# Side-chain changes in an antibody Fv designed against a nitrile hydratase beta subunit domain protein

The site posed a problem of mixed chemistry: a binder had to cover a small nonpolar patch while accommodating the arginines, lysines and carboxylates around it, all of which are costly to remove from water. The target was a nitrile hydratase beta subunit domain-containing protein from Mycobacteriales. All structures and binding effects described here were computed predictions, not experimental observations.

Target sequence: MTQYKYAIGDRVTVRDGTSLFHTRTQAFTRGKTGVVVEYRPEWVIPEDEAWGRDTPERGGRLEPFYVVRFRQKDLWPNYTGFDIDTLETEFSEHWLEPAKEEQA

Starting Fv: VH: QVQLVQSGAEVKKPGASVKVSCKASGYTFTHYNMHWVRQAPGQGLEWMGRIHPSYDDRKYAPRLQDRVTMTRDTSTSTVYMELSSLRSEDTAVYYCARESDTGLDYWGQGTTVTVSS VL: DVVMTQSPLSLPVTLGQPASISCKSSQSVNEGASMKFLNWFQQRPGQSPRRLIYEASIRDSGVPDRFSGSGSGTDFTLKISRVEAEDVGVYYCMQTHRLPYTFGQGTRLEIK

Folding the sequences together gives this model.
């Protein structure tokens, strides 16, 4: 049974990583915070797939995947659409970190 | 189809503890956070805390953190809230509520807890 | 803690007339420029709370379009364009930006 680190409704931030050759996240989402809206099945992470490691037997790492919702106005400095417009895209688990929580 | 069904009303004496249950159905229990909110008679709503489904992780309101414990049983899709050292001020209706991607979208029917001597 | 302040606390309204409820937070409840962690709930007499609005302005499924929400940062408003008898109850705003989550004091809407 797949164990998901994040629940639906969790606020997550896309890591602002520096791996130039293996990054499978959209650059405009890096450092941005969105809400987890849906799960996807475990899949071999795109970084390993890109190097031919497309199954666990070939050295592919399995991770849960998440659909994350952002406001488009938060993603693009010149966005001219509506404030409520969203974008949803997928991330493997290691590309996400918890949004900064307020003190309890 | 989503349903949160809570345990029945309780009458307790000061100093006792109460444990309220909330059974979830109609969705994948381990995918969503569960929150507890209470309402004293004639008063507003007070957030008590939440339990994270994946890690049994818990966050409590600071006013209550010394007395409240939230647990869950994934085999029965049930969340529990236990409040200890009860006082008359704890007399309230206690609600569970599920958090989805849009916030607290489904609420239980409420459990009345009465603390009297 | 983020303090949520509603006004008015008591709101008598004539049937068919508009109603407006203010909610002010002690600090911003926005994440980024536009993501707003502000919700509105209705509690009819004897019932559990029911969500009306999330993200300040998005109506929940099944909520009549006479309900609308607006605002950003620290100032939020719930409006009912034409009050109906079924709208009697207490209305709460709630922030989910910072722990602990907090509610406004409630606004009791009554038909006069």
């Amino acid at each position: 049974m797949t164990q998901y680190k994040y629940a639906i409704g969790d606020r997550v931030t896309v890591r602002d990583g520096t791996s130039l050759f293996h990054t499978r996240t959209q650059a405009f989402t890096r450092g941005k915070t969105g809400v987890v809206v849906e799960y996807r099945p475990e899949w071999v992470i795109p970084e390993d797939e890109a190097w031919g490691r497309d199954t666990p037997e070939r050295g592919g790492r399995l991770e849960p995947f998440y659909v994350v919702r952002f406001r488009q106005k938060d993603l693009w400095p010149n966005y001219t659409g509506f404030d409520i417009d969203t974008l949803e895209t997928e991330f493997s688990e290691h590309w996400l970190e918890p949004a900064k929580e307020e003190q309890a | 189809q989503v349903q949160l069904v809570q345990s029945g009303a309780e009458v307790k004496k000061p100093g006792a503890s109460v444990k309220v249950s909330c059974k979830a159905s109609g969705y994948t229990f381990t995918h969503y956070n569960m929150h507890w909110v209470r309402q004293a008679p004639g008063q507003g709503l007070e957030w008590m805390g939440r339990i994270h489904p994946s890690y049994d992780d818990r966050k409590y309101a600071p006013r209550l953190q010394d007395r409240v414990t939230m647990t869950r049983d994934t085999s029965t899709s049930t969340v529990y809230m236990e409040l200890s050292s009860l006082r008359s001020e704890d007399t309230a209706v206690y609600y569970c509520a599920r958090e989805s991607d849009t916030g607290l979208d489904y609420w239980g029917q409420g459990t009345t807890v009465t603390v009297s001597s | 803690d983020v303090v949520m302040t509603q006004s008015p606390l008591s709101l008598p309204v004539t049937l068919g007339q508009p109603a407006s409820i203010s909610c002010k937070s002690s600090q911003s409840v926005n994440e980024g420029a536009s993501m707003k962690f502000l919700n509105w709930f209705q509690q009819r007499p004897g019932q559990s709370p029911r969500r009306l609005i999330y993200e300040a302005s998005i109506r929940d499924s099944g909520v009549p379009d006479r309900f609308s929400g607006s605002g950003s940062g620290t100032d939020f408003t719930l409006k009912i364009s034409r009050v109906e008898a079924e709208d009697v109850g207490v209305y709460y705003c709630m922030q989910t930006h910072r722990l602990p989550y907090t509610f406004g004091q409630g606004t009791r809407l009554e038909i006069k």

Residues were numbered sequentially along each chain, without an antibody numbering scheme. At the start, the heavy chain lay against target Ala7, Ile8, Val37 and Tyr39, while the light chain met charged residues including target Arg11, Arg71 and Asp74. Each mutant was made from, and compared with, the best design so far, called the working design.

1. The change p.Tyr32Asn replaced a tyrosine in heavy CDR-H1 that rested against target Ile8. The mutant was predicted to bind far more weakly and was discarded. It could not be placed reliably on the target, so its contacts were unknown. A small polar amide was probably a poor substitute for an aromatic ring beside isoleucine.

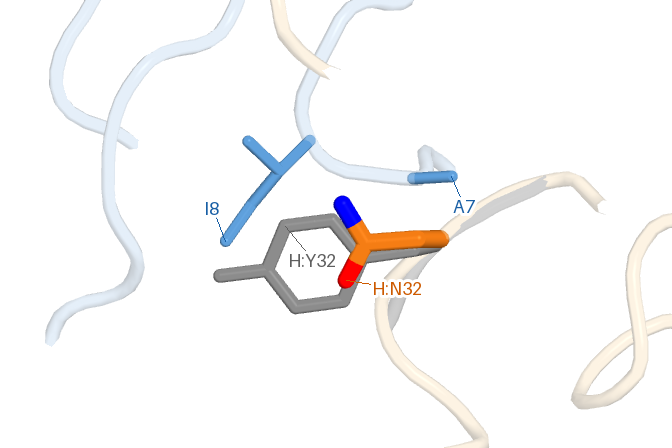
Heavy p.Tyr32Asn overlaid on the earlier design's pose near target Ala7 and Ile8, with the old side chain gray, the new one orange and target residues blue. The close-ups each come from a single predicted structure, whose polar contacts are dashed; the text counts only contacts that most of the models share.

2. In light CDR-L3, p.Thr96His altered a residue whose backbone hydrogen-bonded to target Arg11. By the score, this mutant was far inferior, and threonine stayed. No dependable model of the complex emerged. Because the original bond used the backbone, the larger ring may have acted indirectly by disturbing the loop.

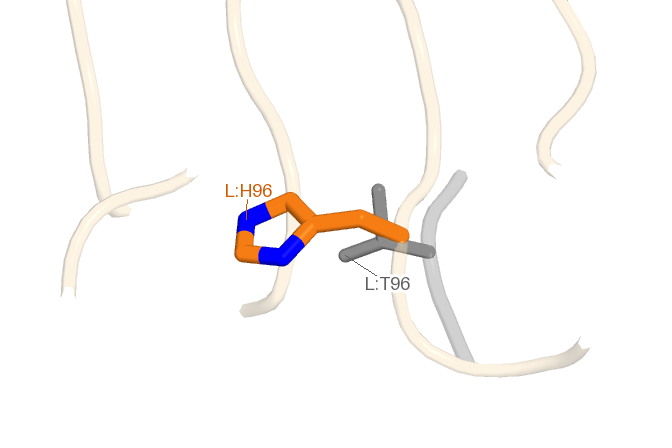
Light p.Thr96His, with no target residue near enough to be drawn.

3. Heavy p.Asp101Pro replaced a CDR-H3 aspartate that touched target Val37 and made both a salt bridge and a backbone hydrogen bond with target Arg69. Predicted to bind more tightly, the mutant became the working design. Proline gave up the bonds to arginine and lay across target Ile8, Gly9 and Val37. Covering this nonpolar patch was apparently worth more than the ion pair, and the ring may also have stiffened the loop.

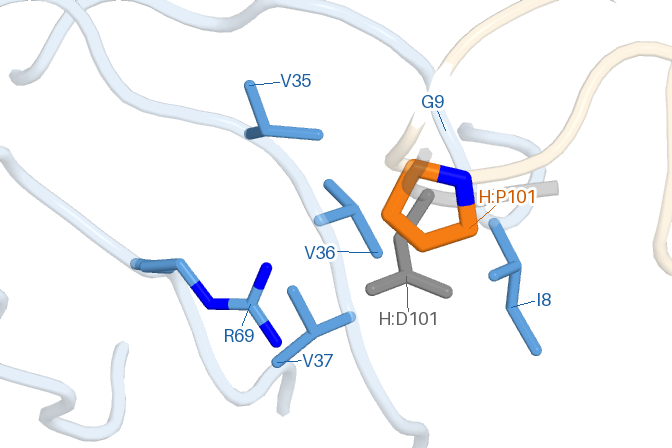
Heavy p.Asp101Pro with target Ile8, Gly9, Val35 to Val37 and Arg69.

4. Light Ile58, in CDR-L2, only grazed target Arg71 before the change p.Ile58Phe. Predicted binding was about the same, and the change was not kept. The ring met target Arg71 and Ile84, while elsewhere heavy Glu99 came close to the like-charged target Asp10. The added packing brought no evident net benefit.

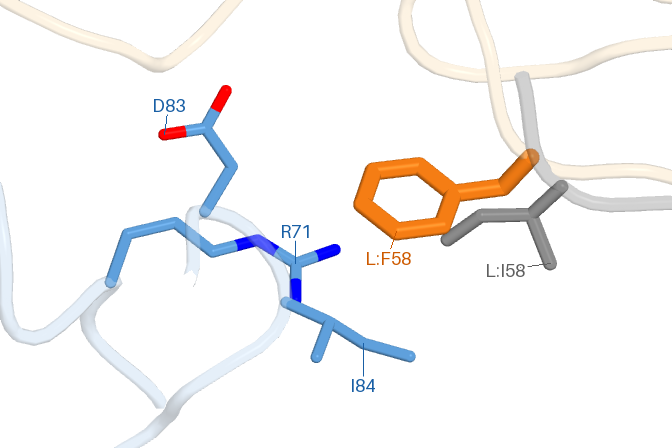
Light p.Ile58Phe with target Arg71, Asp83 and Ile84.

5. Light p.Phe37Leu exchanged a CDR-L1 ring that leaned on target Arg11 for a branched aliphatic group. This mutant was superior by the score and was carried forward. Leucine kept the same partner, light Glu31 gained a salt bridge to that arginine, and heavy Pro53 reached target Ala7. The smaller side chain may have let target Arg11 settle beside the glutamate, although the arginine now also lay near the positive light Arg98.

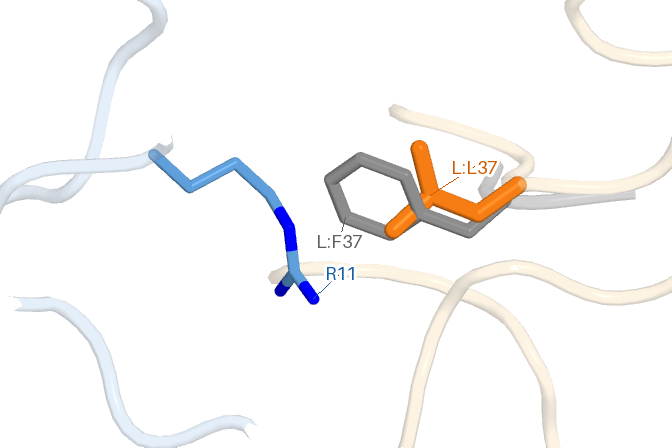
Light p.Phe37Leu beside target Arg11.

6. Light p.Ile58Phe was applied to the updated working design, in which the isoleucine still only brushed target Arg71. The two designs were roughly level by the score, so isoleucine remained. Phenylalanine rested on target Ile84, a contact that was perhaps too peripheral to matter.

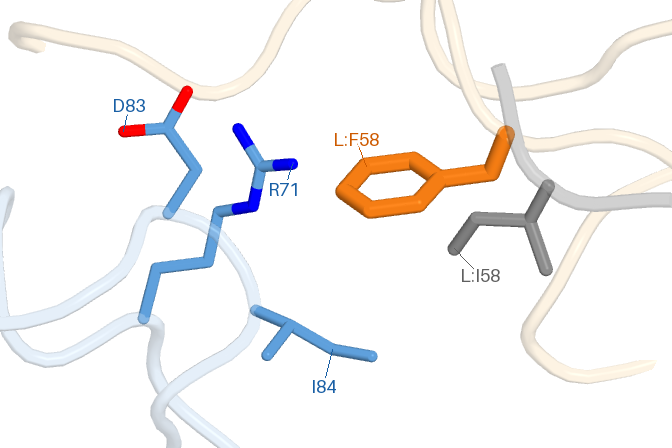
Light p.Ile58Phe near target Arg71, Asp83 and Ile84.

7. Heavy p.Glu99Phe in CDR-H3 was combined with light p.Ala33Lys and p.Met35Leu in CDR-L1. The glutamate had scarcely reached target Ile8, the alanine backbone had hydrogen-bonded to target Asp74, and the methionine had lain against target Arg71. The mutant was predicted to bind more tightly, and all three changes entered the working design. Heavy Phe99 covered target Gly9, light Lys33 kept the backbone bond and added contact with target Lys73, and light Leu35 stayed on target Arg71. Heavy CDR-H2 also traded some contact with target Ala7 for contacts with target Gln3 and Tyr4. Replacing a carboxylate near target Asp10 with a nonpolar ring plausibly helped, but no change was tested alone.

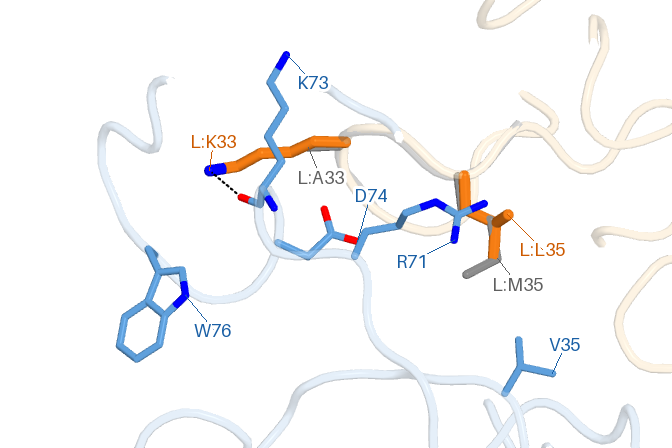
Light p.Ala33Lys and p.Met35Leu with target Val35, Arg71, Lys73, Asp74 and Trp76.

8. Light p.Ser34Arg replaced a CDR-L1 serine that by now touched target Asp83 and hydrogen-bonded to its backbone. The result was inferior by the score and was set aside. Arginine formed a salt bridge with target Asp83 but also pressed against the positive target Lys73, with which light Lys33 lost contact. Light Glu31 lost its packing against target Arg11 as well. Repulsion and crowding probably outweighed the new ion pair.

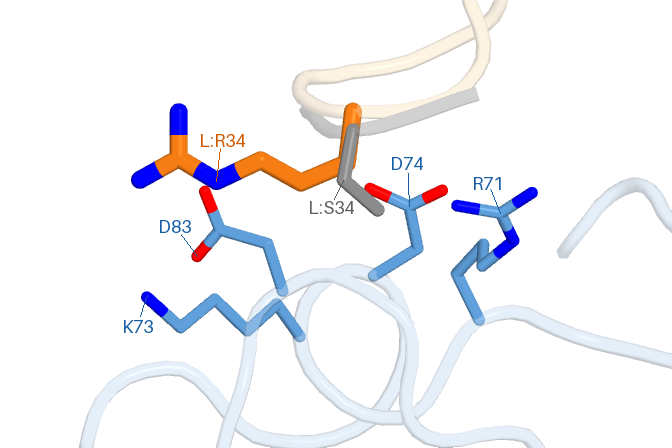
Light p.Ser34Arg among target Arg71, Lys73, Asp74 and Asp83.

9. This mutant carried heavy p.Tyr55Trp with light p.Lys33Glu and p.His97Phe. The CDR-H2 tyrosine had contacted target Gln3 and Lys5. The lysine and the CDR-L3 histidine had touched target Lys73 and Glu101, respectively, with backbone bonds to target Asp74 and Arg11. Predicted binding hardly moved, and none of the changes was adopted. Both new rings preserved their predecessors' contacts, while light Glu33 kept only the backbone bond. Such bonds can survive a change of side chain, which may explain the tolerance, although opposing effects could have cancelled.

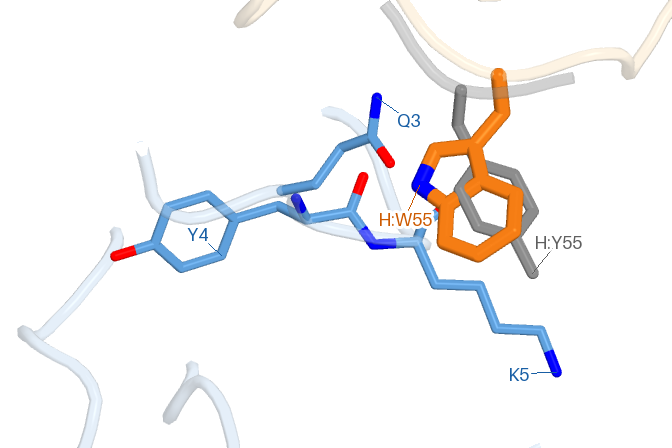
Heavy p.Tyr55Trp with target Gln3, Tyr4 and Lys5.

10. Light p.Ile58Phe was introduced again, at a stage when the isoleucine had no consistent target contact. The mutant was neither clearly superior nor inferior by the score, and the working design stood. The ring once more reached target Ile84, suggesting that covering this residue contributed little.

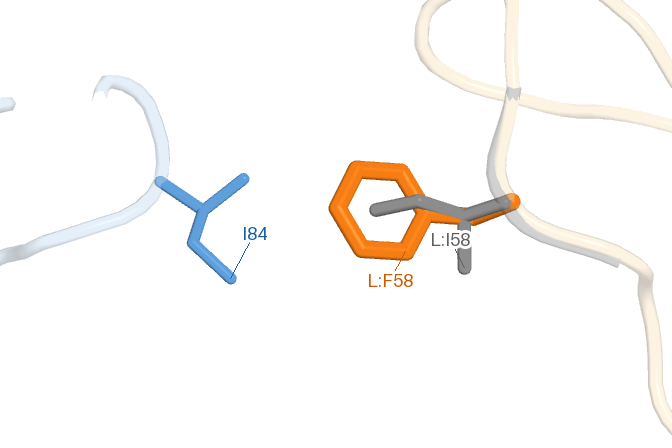
Light p.Ile58Phe beside target Ile84.

11. Heavy p.His31Val altered a CDR-H1 residue that lay against target Ile8 and Tyr39 and shared a backbone-to-backbone hydrogen bond with the former. The mutant was predicted to bind about as tightly as the working design and was not retained. Valine reproduced these contacts, while light CDR-L3 contacts shifted near the target's C terminus. The imidazole itself therefore seemed dispensable.

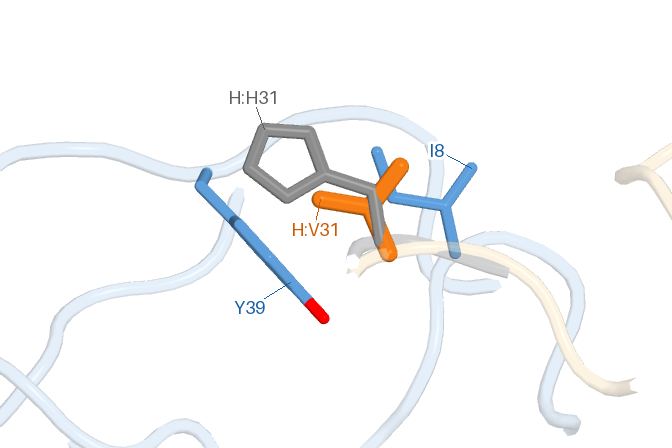
Heavy p.His31Val with target Ile8 and Tyr39.

12. In heavy CDR-H2, p.His52Asn replaced a histidine that touched target Ala7 and hydrogen-bonded to the backbones of target Tyr4 and Lys5. There was little difference by the score, and histidine was kept. Of those contacts, asparagine preserved only the bond to target Lys5. The others may have been minor, or offset by accompanying shifts in light CDR-L3.

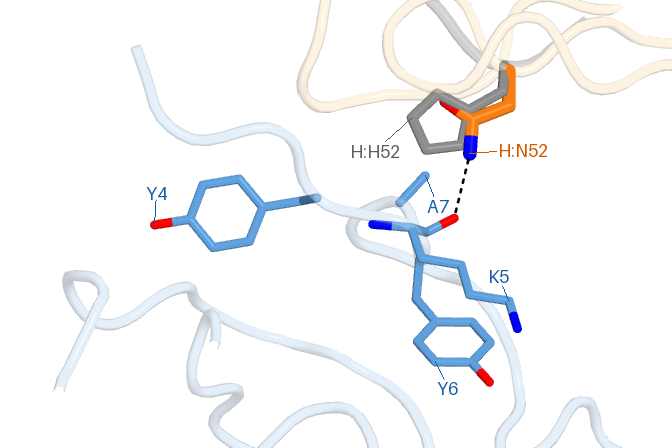
Heavy p.His52Asn alongside target Tyr4, Lys5, Tyr6 and Ala7.

13. The light chain received p.Glu31Ala, p.Ser34Leu and p.Glu55Leu together. Light Glu31 had touched target Thr33 and paired with target Arg11, light Ser34 had bonded to the backbone of target Asp83, and light Glu55 in CDR-L2 had paired with target Arg71. The mutant was predicted to bind much more weakly and was dropped. Its position on the target was too uncertain to assign contacts. Removing the acidic partners of both arginines was a likely cause, though the serine change could also have contributed.

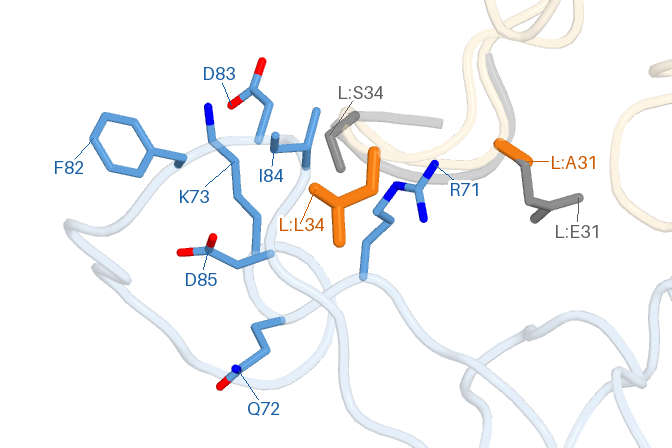
Light p.Ser34Leu and p.Glu31Ala overlaid on the earlier design's pose, with target residues including Arg71, Lys73, Asp83 and Ile84.

14. Light p.Leu99Asn put an amide in place of a CDR-L3 leucine that rested on target Glu102. Predicted binding was essentially unchanged, and leucine stayed. Asparagine only skimmed target Glu101 and Glu102, implying that the original packing had been worth little.

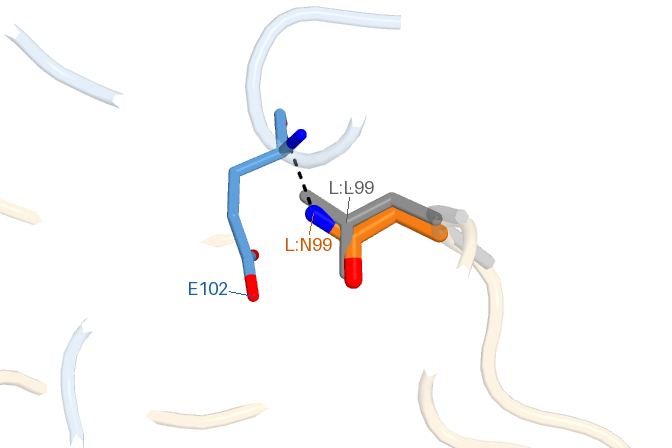
Light p.Leu99Asn near target Glu102.

15. Light p.Glu31Trp, p.Ser34Asn and p.Thr96Trp were made together. The glutamate had contacted target Thr33 and formed a salt bridge with target Arg11, the serine had engaged target Asp83, and the threonine backbone had bonded to target Arg11. The combination proved far inferior by the score and was rejected. Light Trp31 spread over target Arg11, Thr33 and Ala99 without the salt bridge, light Asn34 touched target Arg71, Lys73 and Asp83, and light Trp96 kept the backbone bond. Lost charge pairing or excess bulk at light position 96 could have been responsible, consistent with mutants 13 and 2, but the effects were not separated.

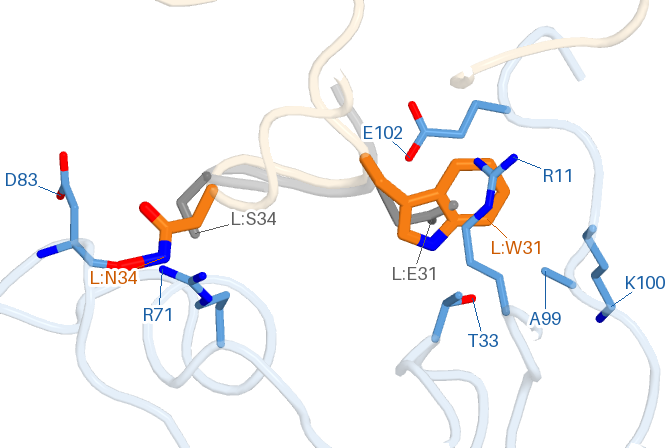
Light p.Glu31Trp and p.Ser34Asn with target residues including Arg11, Thr33, Arg71, Asp83 and Ala99.

16. Heavy p.His31Asn was joined by light p.Leu35Trp and p.Leu99His. The histidine had engaged target Ile8 and Tyr39, and the leucines had touched target Arg71 and Glu102, respectively. The mutant was comparable by the score, leaving the working design in place. Heavy Asn31 kept the existing contacts, and light Trp35 extended from target Arg71 to Arg11, Gly34 and Val35. Light His99 hydrogen-bonded to target Glu101, Glu102 and Gln103, while light His97 and Tyr101 lost contacts there. The new bonds may simply have replaced others, including bonds to water.

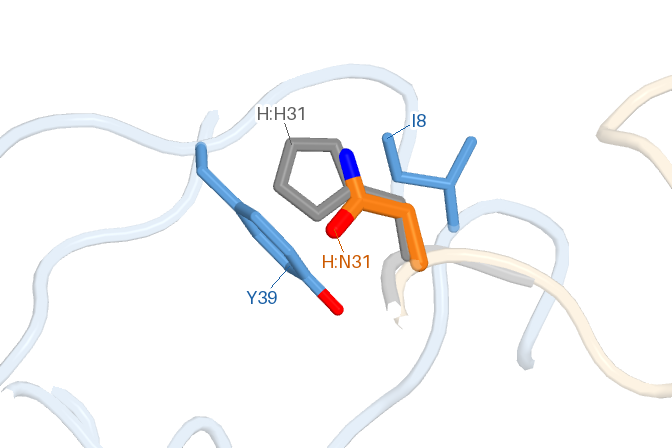
Heavy p.His31Asn with target Ile8 and Tyr39.

17. Heavy p.Pro101Asp restored the starting residue where proline had covered target Ile8, Gly9 and Val37. This mutant was predicted to bind more weakly, so proline was retained. Aspartate regained the salt bridge with target Arg69 but touched only Val37 of the target's nonpolar patch. Together with mutant 3, this supported the inference that a compact nonpolar ring suited the position better than a charge.

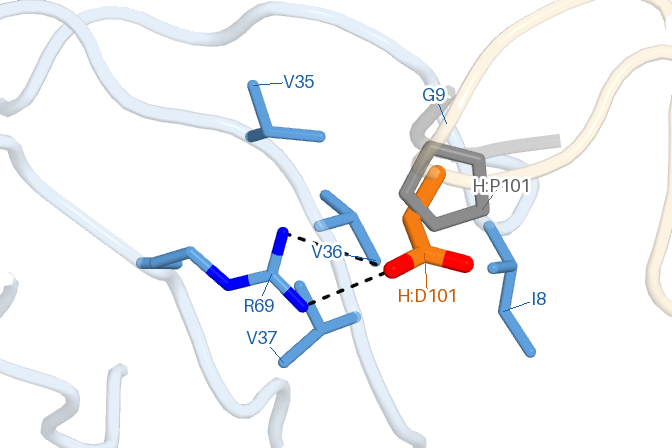
Heavy p.Pro101Asp with target Ile8, Gly9, Val35 to Val37 and Arg69.

The best design overall was mutant 7, which carried heavy p.Glu99Phe and p.Asp101Pro with light p.Ala33Lys, p.Met35Leu and p.Phe37Leu. It was far superior to the starting Fv by the score, and its interface was modelled with confidence.

Final Fv: VH: QVQLVQSGAEVKKPGASVKVSCKASGYTFTHYNMHWVRQAPGQGLEWMGRIHPSYDDRKYAPRLQDRVTMTRDTSTSTVYMELSSLRSEDTAVYYCARFSPTGLDYWGQGTTVTVSS VL: DVVMTQSPLSLPVTLGQPASISCKSSQSVNEGKSLKLLNWFQQRPGQSPRRLIYEASIRDSGVPDRFSGSGSGTDFTLKISRVEAEDVGVYYCMQTHRLPYTFGQGTRLEIK

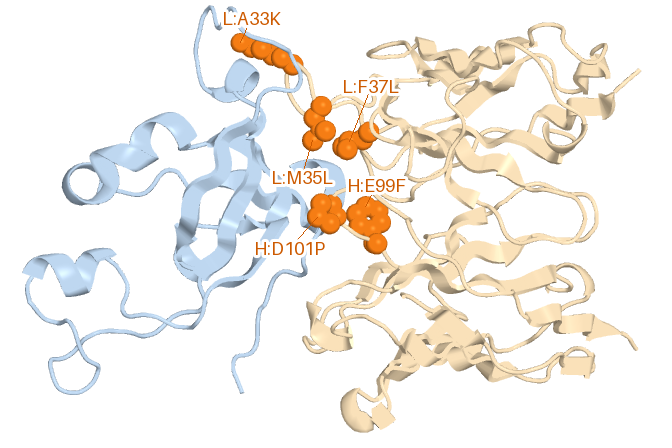
The whole final complex, with the target pale blue, the binder pale orange and side chains that differ from the start shown as orange spheres.

For this target, the predictions favored nonpolar heavy-chain cover over target Ile8, Gly9 and Val37. The clearest evidence supported proline at heavy position 101 and tyrosine at heavy position 32, whereas heavy Phe99 was supported only as part of a group. On the light chain, they favored leucine over phenylalanine at position 37, beside target Arg11. They also favored keeping light Glu31 and Glu55 as partners for target Arg11 and Arg71, although those glutamates were replaced only alongside other changes.

The predictions disfavored a small amide at heavy position 32, aspartate at heavy position 101, bulky rings in place of light Thr96, and arginine in place of light Ser34 near target Lys73. Heavy positions 31 and 52 and light positions 58 and 99 tolerated the substitutions tried without benefit. Extra contacts with target Ile84 or the target's C-terminal residues brought no clear predicted gain, and a new salt bridge did not pay when it came with lost nonpolar cover or a neighbouring like charge.